# Antibody Fv variants against the trigger factor FKBP-type domain

A loop tyrosine, set near a cluster of phenylalanines, marks this site on the FKBP-type prolyl isomerase domain of Clostridium botulinum trigger factor. Every structure and change in binding described here is computed, not measured.

Target: GNIAIIDFKGFVDGEAFEGGEGTDYPLEIGSGTFIDNFEEQLVGLAIGDKKEVNVTFPENYGKEELNAKPAMFEVTVKGIKVKELP

Starting Fv: VH: EVQLVESGGGLVQPGGSLRLSCAASGFNFENFYMNWVRQAPGKGLEWVGEIELDLNDYTTHYAESVKGRFTISRDDSKNSLYLQMNSLKTEDTAVYYCARFLKFRILFGGEPYKQDPWGQGTTVTVSS VL: DIVMTQTPLSLSVTPGQPASISCKSSQSLVDSSRLNLLNWVLQKPGQSPQRLIYEAKYRDSGVPDRFSGSGSGTDFTLKISRVEAEDVGVYYCMQSLEPSTFGQGTKLEIK

Folding the sequences together gives this model.
């Protein structure tokens, strides 16, 4: 449940791709918003941490240039917000 | 499957109020901006407004034609979107749709754009 | 306040013939991740709208390959290579870069 505020930039075959970049993006860990185990790789990071997150796009992602491709995302944690439980 | 179902439409007099609801299912509702769009009889689609996420303090934006009269809200625990319409005018007569429009590039477990649902619509008639 | 302008506003097409619809925006629809946030939406008679094309060029699941989208920045085109009877309806371009706005719609009819 925690929300990580992240900057990210993704690369496929060493090249940045359209739609693979974001700044100050609010990502709830465990939400399933990002592909593969992207979110699990952010567990334990602190504000200011940087990480190269390696994932693979699913075969059925829906964009031919990305389907089944390995990708690396440069991620920077900008903030952490604890989600209050009801 | 992703589904949106609108309800609450009906006949109302000018100056009256009406509250529309939209029940969402089949996706993580709390992670998406949600929108209302309307269509007057015989006319094109007109965006009415949007509501952002909890982390954005549920910020709302409205078309100029409804600003000050309509209020969008959401209840993420019930997967529900609402449109409170006050001071209704005859030109507000329309079918009202709720819709999910992707505003941010979000990578959703390999199917980020698999479906972009519109509801079936609910009809609002403002008439004397 | 992005204004979306469609041309033509009406098409009457013999089945099997191509159709082309233009959409122009008053400002660039390219977002910070370099995507063109332009969608094509079809409303068939008596039905709710449904998205056909997203990010200017990608077909939604189940959309026949005779539909194609192209363009970037401010100029976009939807093409139907061979119009079929089931393609009748009103086609809208829609931007989602800022508060969403729609083109006026293009009504497609069969001759």
């Amino acid at each position: 449940g925690n929300i990580a505020i992240i900057d990210f930039k993704g690369f496929v075959d060493g090249e940045a791709f359209e739609g693979g970049e974001g700044t100050d993006y609010p990502l709830e860990i465990g939400s399933g918003t990002f592909i593969d185990n992207f979110e699990e790789q952010l567990v334990g990071l602190a504000i200011g941490d940087k990480k190269e997150v390696n994932v693979t796009f699913p075969e059925n992602y829906g964009k031919e240039e990305l389907n089944a491709k390995p990708a690396m995302f440069e991620v920077t944690v900008k903030g952490i917000k604890v989600k209050e439980l009801p | 499957e992703v589904q949106l179902v609108e309800s609450g439409g009906g006949l109302v007099q000018p100056g009256g109020s009406l509250r529309l609801s939209c029940a969402a299912s089949g996706f993580n509702f709390e992670n998406f901006y949600m929108n209302w769009v309307r269509q007057a009889p015989g006319k094109g689609l007109e965006w009415v407004g949007e509501i952002e996420l909890d982390l954005n303090d549920y910020t709302t934006h409205y078309a100029e034609s409804v600003k000050g009269r309509f209020t969008i809200s959401r209840d993420d625990s019930k997967n529900s979107l609402y449109l409170q319409m006050n001071s209704l005018k005859t030109e507000d007569t329309a079918v009202y749709y709720c819709a999910r429009f992707l505003k941010f590039r979000i990578l959703f477990g390999g199917e980020p754009y698999k479906q972009d649902p519109w509801g079936q619509g609910t009809t609002v008639t403002v008439s004397s | 306040d992005i204004v979306m302008t469609q041309t033509p506003l009406s098409l009457s097409v013999t089945p099997g013939q191509p159709a082309s619809i233009s959409c122009k925006s008053s400002q660039s629809l390219v977002d910070s991740s370099r995507l063109n946030l332009l969608n094509w939406v079809l409303q068939k008679p008596g039905q709710s709208p449904q998205r056909l094309i997203y990010e200017a060029k990608y077909r939604d699941s189940g959309v026949p390959d005779r539909f194609s989208g192209s363009g970037s920045g401010t100029d976009f085109t939807l093409k139907i290579s061979r119009v079929e009877a089931e393609d009748v309806g009103v086609y809208y371009c829609m931007q989602s870069l800022e508060p969403s706005t729609f083109g006026q719609g293009t009504k497609l009819e069969i001759k």

Numbering runs sequentially along each chain, making that tyrosine target Tyr61. The baseline is the best design so far, initially the starting Fv.

Mutant 1. Heavy-chain Ile106→His / light-chain Arg34→Ile replaces residues that graze target Tyr25 and Glu18, respectively. Predicted affinity is far lower than the baseline's. No reliable pose emerges, and neither edit can be singled out.

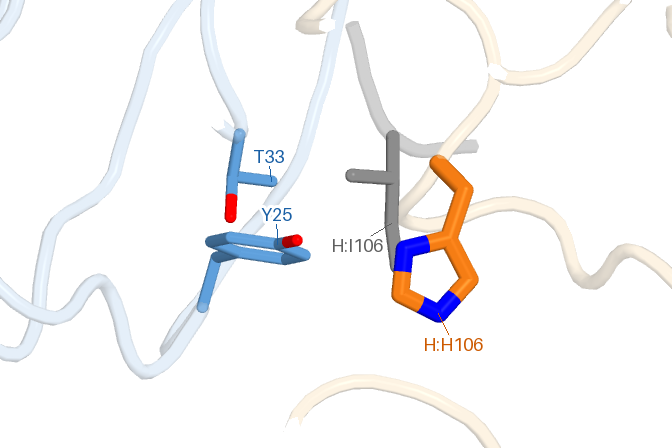
Heavy-chain Ile106→His near target Tyr25 and Thr33, with the old side chain gray, the new one orange and target residues blue. Only one of the repeated predictions is pictured each time, with dashes for its possible hydrogen bonds; the description keeps to bonds found in a majority of the models.

Mutant 2. Heavy-chain Gly110→His alters a CDR-H3 position with no lasting target contact. The computed verdict is essentially unchanged binding. Histidine rests against target Gly32 and hydrogen-bonds to its backbone, apparently for little net gain, and the baseline stands.

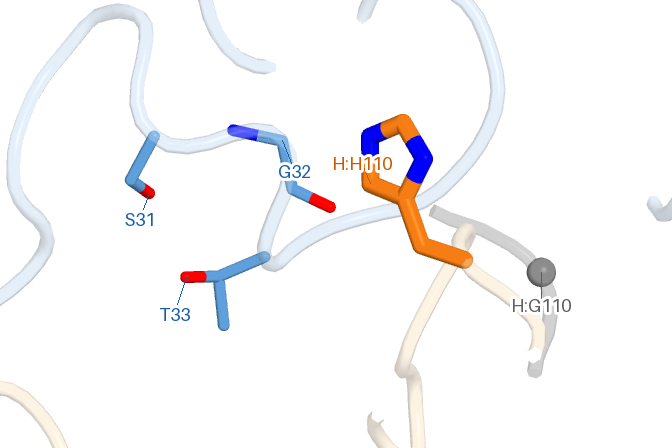
Heavy-chain Gly110→His near target Ser31, Gly32 and Thr33, with the old binder overlaid on the new pose.

Mutant 3. Heavy-chain Phe108→Tyr / light-chain Tyr58→Met changes one ring lying against target Thr33 and another that contacts target Lys63 and hydrogen-bonds to Glu65. Much weaker binding is predicted. The pose is uncertain, though methionine's lack of a hydroxyl for that bond may contribute.

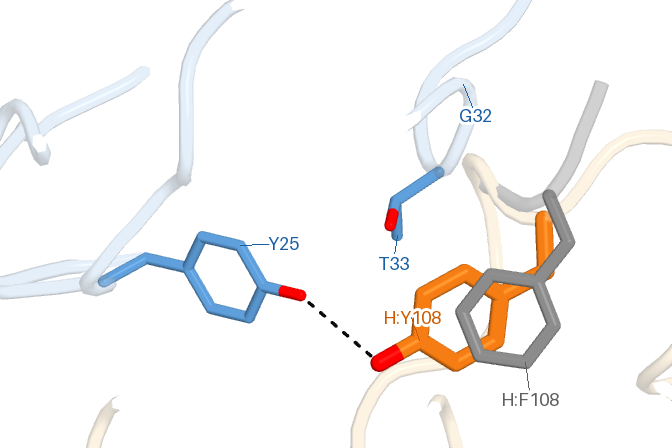
Heavy-chain Phe108→Tyr near target Tyr25, Gly32 and Thr33.

Mutant 4. Light-chain Arg34→Tyr replaces the CDR-L1 arginine that brushes target Glu18. With this edit, the modelled Fv binds far more loosely. No dependable pose results, but a positive charge plausibly suits this acidic loop.

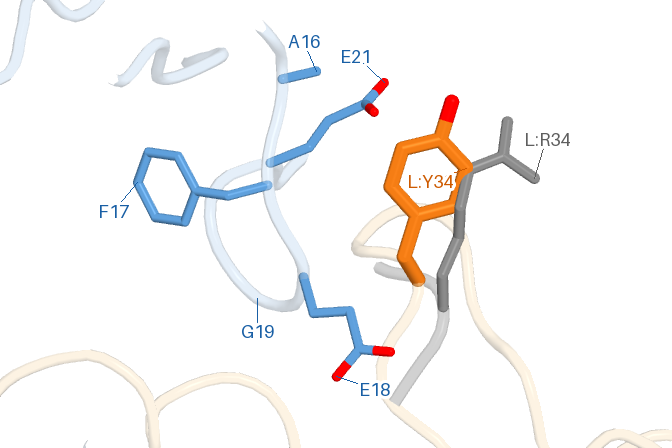
Light-chain Arg34→Tyr near target Phe17, Glu18 and Glu21.

Mutant 5. Heavy-chain Asn31→Leu changes a CDR-H1 residue in marginal contact with target Glu28, Ser31 and Thr33. The prediction is an improvement, and this becomes the baseline. Leucine settles against target Ile3 and Glu28, while heavy-chain Asn28 gains a hydrogen bond to that glutamate. Covering nonpolar strand surface probably helps.

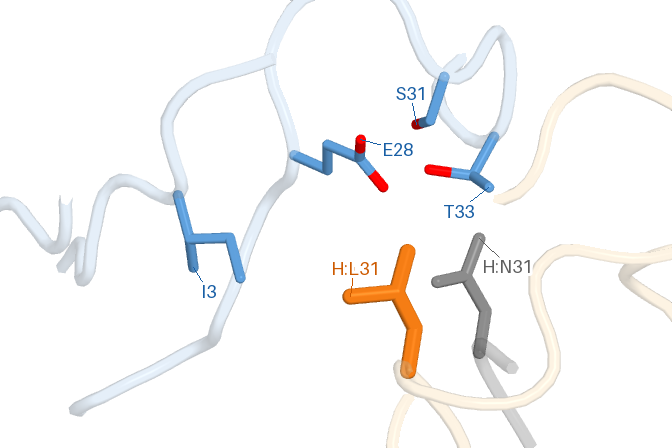
Heavy-chain Asn31→Leu near target Ile3 and Glu28.

Mutant 6. Heavy-chain Ile106→Val shortens a residue that, in the new baseline, contacts target Phe8, Phe17, Gly19, Gly20 and Tyr61, with a backbone hydrogen bond to the tyrosine. The Fv is expected to bind about as tightly. Valine retains only target Phe8, suggesting that the wider packing is dispensable. Isoleucine stays.

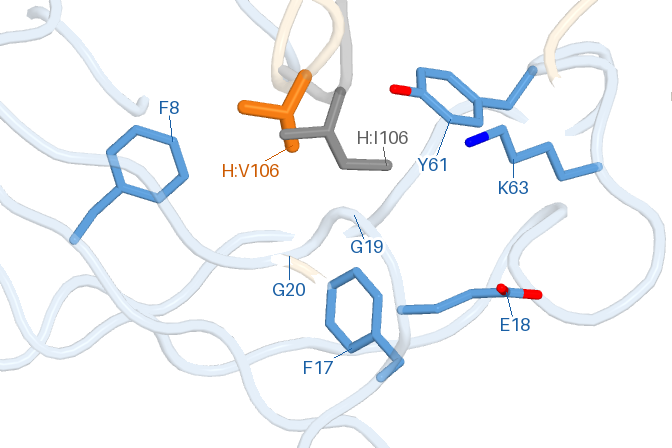
Heavy-chain Ile106→Val near target Phe8, Phe17 and Tyr61.

Mutant 7. Heavy-chain Ile106→Met puts an unbranched side chain among the same rings and glycines. Predicted affinity is similar, leaving the baseline unchanged. Methionine reaches target Phe17, Gly19, Phe57, Tyr61 and Leu66 and keeps the backbone bond, so this pocket seems to accept several hydrophobic shapes.

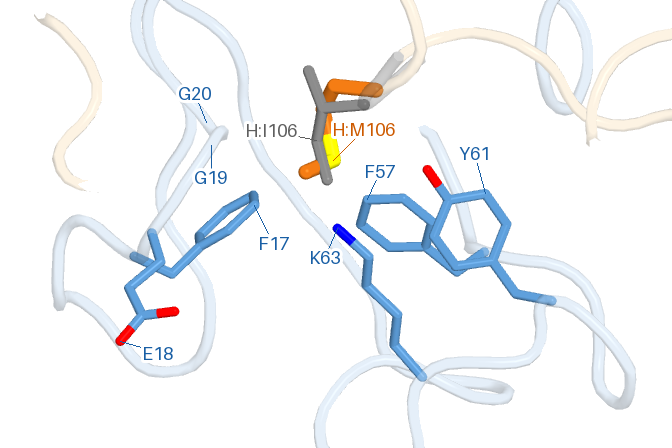
Heavy-chain Ile106→Met near target Phe17, Phe57 and Tyr61.

Mutant 8. Heavy-chain Tyr113→Ser / light-chain Glu55→Trp replaces a ring against target Thr33 and an acid paired with target Lys63. The computed verdict is sharply reduced binding. Neither newcomer holds a contact, and hydrogen bonds to target Tyr61 and Glu65 disappear elsewhere. The lost salt bridge is a plausible cause, though it is not tested alone.

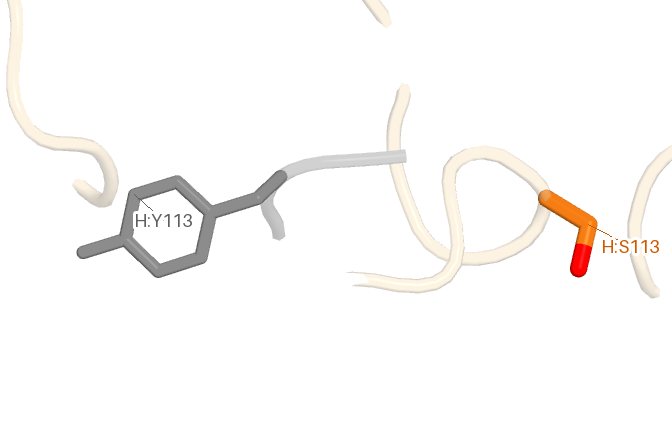
Heavy-chain Tyr113→Ser, with the old binder overlaid on the new pose and no target residue near enough to draw.

Mutant 9. Heavy-chain Glu30→Tyr / Leu107→Gly edits two loops. The glutamate pairs with target Lys83 but sits near the like-charged Glu28; the leucine nestles among target Phe8, Phe34, Phe38 and Phe73, its backbone hydrogen-bonded to that of Ile35. Binding is predicted on par with the baseline, which stays. Tyrosine hydrogen-bonds to target Glu28 and Lys83, while glycine gives up the aromatic packing. Relief of charge repulsion may offset that loss.

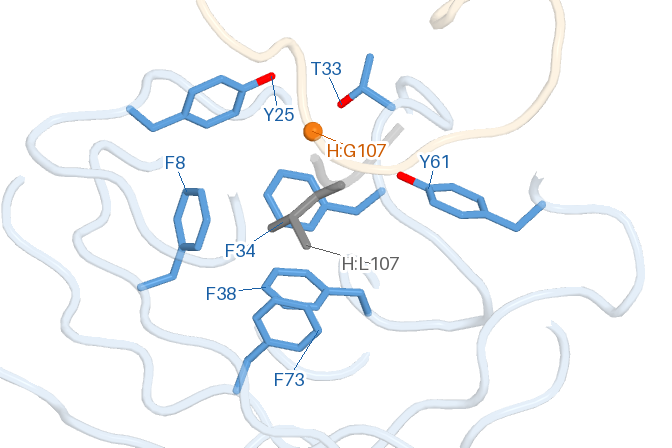
Heavy-chain Leu107→Gly near target Phe8, Phe34, Phe38 and Phe73.

Mutant 10. Heavy-chain Leu107→Val / Tyr113→Gln changes the leucine in that cluster and the ring against target Thr33. Once both are in place, the modelled Fv binds much more loosely. Valine reaches only target Phe8 and Phe34, glutamine makes no stable contact, and heavy-chain Lys114 loses its bond to the target Tyr61 backbone. Thinner packing at either position could be responsible.

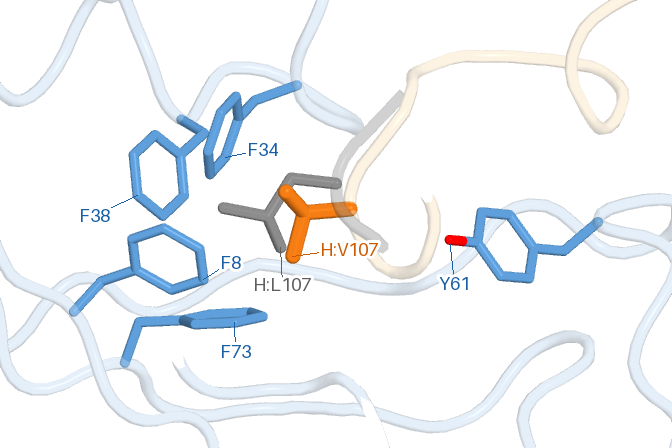
Heavy-chain Leu107→Val near target Phe8, Phe34, Phe38 and Phe73.

Mutant 11. Heavy-chain Arg105→Gly / Gly110→His replaces an arginine skimming target Tyr61 and a glycine with no regular partner. The prediction is an improvement, and both edits enter the baseline. Histidine bonds to the target Gly32 backbone and leans on Thr33, while light-chain Arg34 gains a bond to the target Ala16 backbone. Since the histidine alone is neutral on an earlier baseline, the new glycine may help the loop settle, despite making little contact itself.

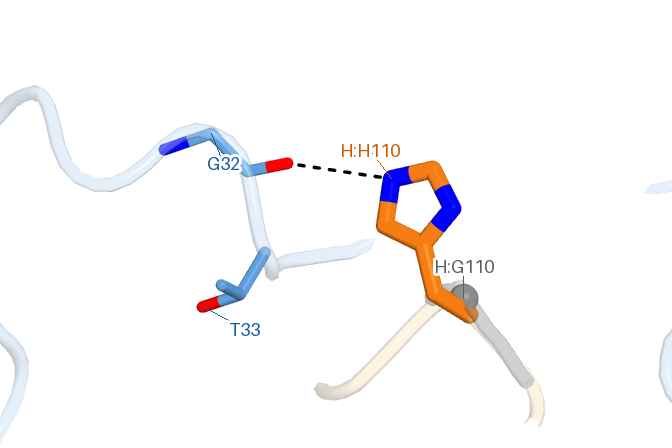
Heavy-chain Gly110→His near target Gly32 and Thr33.

Mutant 12. Heavy-chain Leu55→Val / Gly109→Val alters a contact with target Pro26 and a glycine whose backbone bonds to that of target Thr33. The Fv is expected to bind less tightly. Both interactions survive, and the valines add packing against target Ile5 and Thr33 through Ile35, so the contacts do not explain the decline.

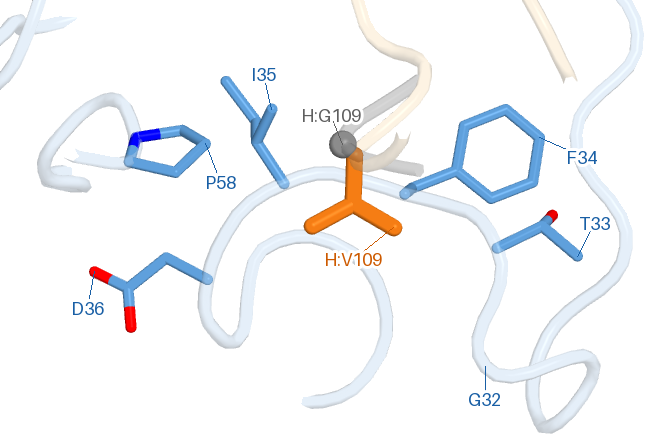
Heavy-chain Gly109→Val near target Thr33, Phe34 and Ile35.

Mutant 13. Heavy-chain Leu107→Phe / light-chain Arg34→Lys changes the leucine in the aromatic cluster and the arginine engaging target Ala16 and Glu18. Predicted affinity is lower. Phenylalanine only skims target Thr33 and Tyr61, and lysine scarcely meets Glu18. The ring may fit the cluster poorly, and lysine may not reproduce arginine's hydrogen-bond geometry.

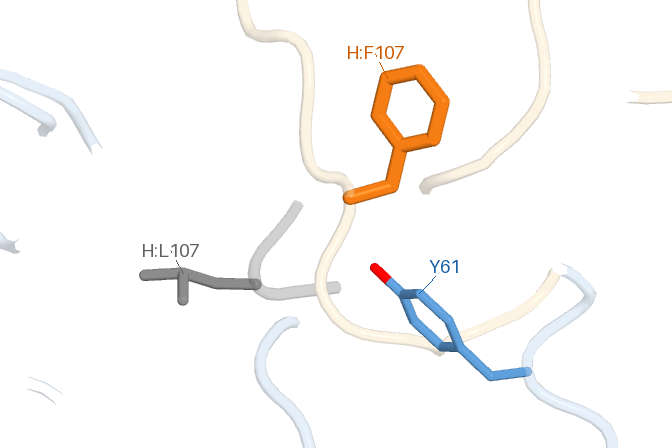
Heavy-chain Leu107→Phe near target Tyr61, with the old binder overlaid on the new pose.

Mutant 14. Heavy-chain Glu111→Lys / light-chain Arg34→Lys reverses a charge at the edge of target Tyr61 and again replaces the arginine at target Ala16 and Glu18. The computed verdict is greatly reduced binding. Neither lysine engages firmly, the pose shifts, and heavy-chain Leu107 loses target Phe8 and Phe34. The reversal may disturb CDR-H3, but its effect is not isolated.

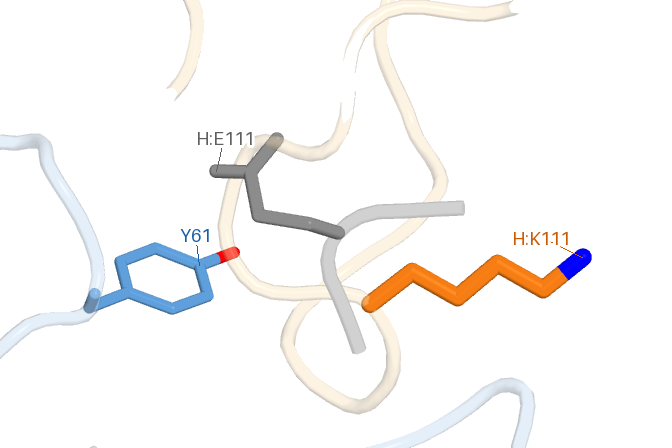
Heavy-chain Glu111→Lys near target Tyr61.

Mutant 15. Heavy-chain Leu107→Met / light-chain Ser33→His replaces the leucine in the cluster and a serine lying against target Gly19 and Glu21, bonded backbone to backbone with the glycine. Weaker binding is predicted. Methionine largely leaves the cluster, and histidine trades the target Gly19 bond for one to the Glu21 backbone. Either displacement could matter.

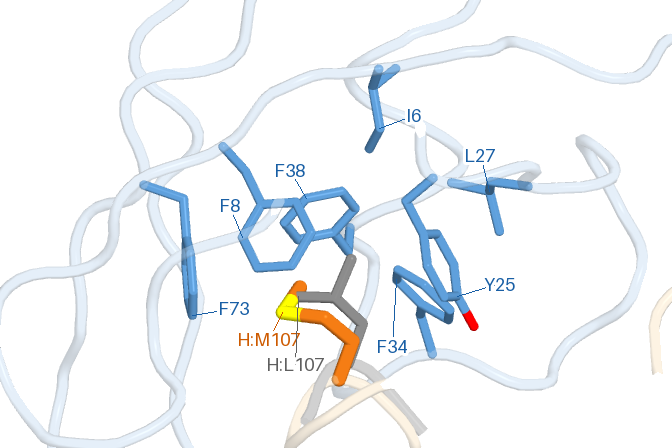
Heavy-chain Leu107→Met near target Phe8, Tyr25, Phe34, Phe38 and Phe73.

Mutant 16. Light-chain Ser33→Lys changes only that serine beside target Gly19 and Glu21. With lysine there, the modelled Fv binds more loosely. It lies along target Glu21 and Thr23 without the backbone bond, and light-chain Arg34 loses its hold on target Ala16 and Glu18. Small size seems more useful here than a complementary charge.

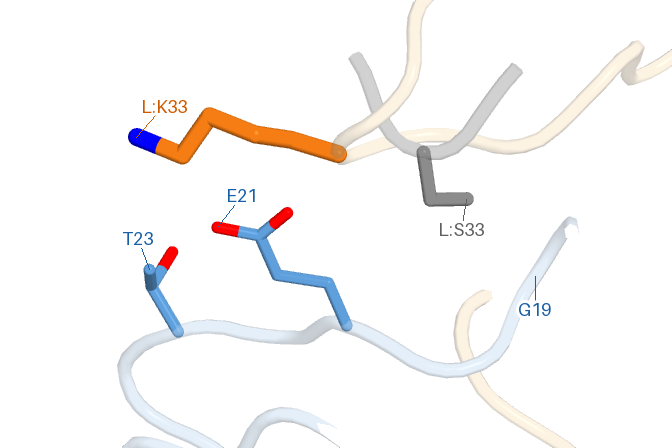
Light-chain Ser33→Lys near target Gly19, Glu21 and Thr23.

Mutant 17. Heavy-chain Phe104→Asn / Tyr113→Glu replaces two aromatics, the first packed against and backbone-bonded to target Tyr25, the second touching target Thr33. The prediction is an improvement, and both are carried forward. Asparagine bonds to the target Gly19 backbone, glutamate keeps the Thr33 contact, and light-chain Arg34 gains packing and a hydrogen bond at target Phe17. A closer polar fit to that loop may explain the pair's gain.

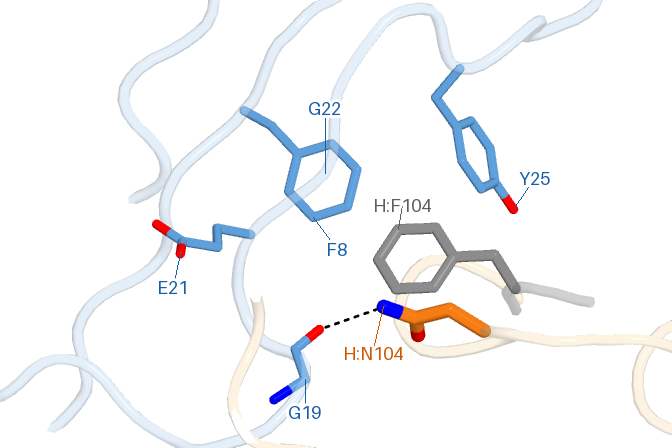
Heavy-chain Phe104→Asn near target Gly19, Glu21 and Tyr25.

Mutant 18. Heavy-chain Phe108→Asp replaces a ring resting on target Thr33 and Phe34. The Fv is expected to bind far less tightly. Aspartate makes only glancing contacts, probably losing nonpolar packing while bringing a charge to the rim of the cluster.

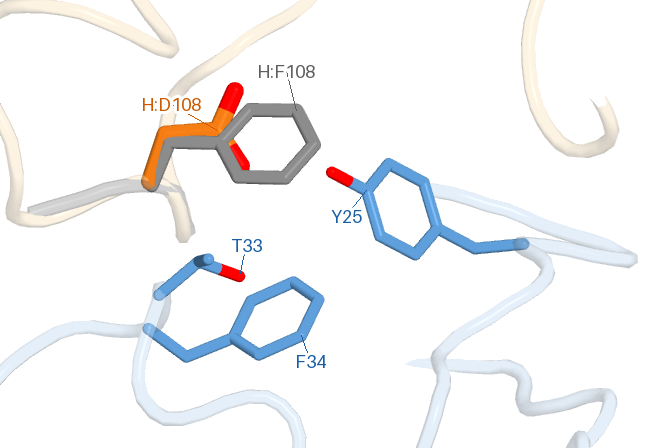
Heavy-chain Phe108→Asp near target Tyr25, Thr33 and Phe34.

The best design is mutant 17, predicted to bind far better than the start. It carries heavy-chain Asn31→Leu / Phe104→Asn / Arg105→Gly / Gly110→His / Tyr113→Glu, with the light chain unchanged.

Final Fv: VH: EVQLVESGGGLVQPGGSLRLSCAASGFNFELFYMNWVRQAPGKGLEWVGEIELDLNDYTTHYAESVKGRFTISRDDSKNSLYLQMNSLKTEDTAVYYCARFLKNGILFGHEPEKQDPWGQGTTVTVSS VL: DIVMTQTPLSLSVTPGQPASISCKSSQSLVDSSRLNLLNWVLQKPGQSPQRLIYEAKYRDSGVPDRFSGSGSGTDFTLKISRVEAEDVGVYYCMQSLEPSTFGQGTKLEIK

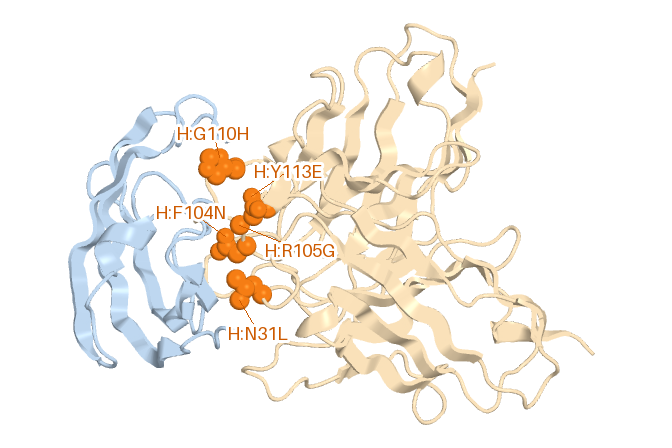
The final complex, with the target pale blue, the binder pale orange and side chains that differ from the start as orange spheres.

The predictions favor a hydrophobic CDR-H3 tip against the target's aromatic cluster. Heavy-chain position 106 accepts isoleucine, valine or methionine, and 108 prefers phenylalanine to aspartate. Leucine at heavy-chain 107 fills the cluster best, although every alternative comes with a second edit and the glycine pair breaks even. Around this core, the favored heavy chain has nonpolar Leu31 against target Ile3, and polar Asn104 and His110 bonding to target backbone, alongside their companion edits Glu113 and Gly105.

On the light chain, the predictions favor a small Ser33 and a positive Arg34 beside the target's Glu18 loop, with light-chain Glu55 and Tyr58 facing target Lys63 and Glu65. The clearest things to avoid are a long side chain at light-chain 33, tyrosine at light-chain 34 and aspartate at heavy-chain 108.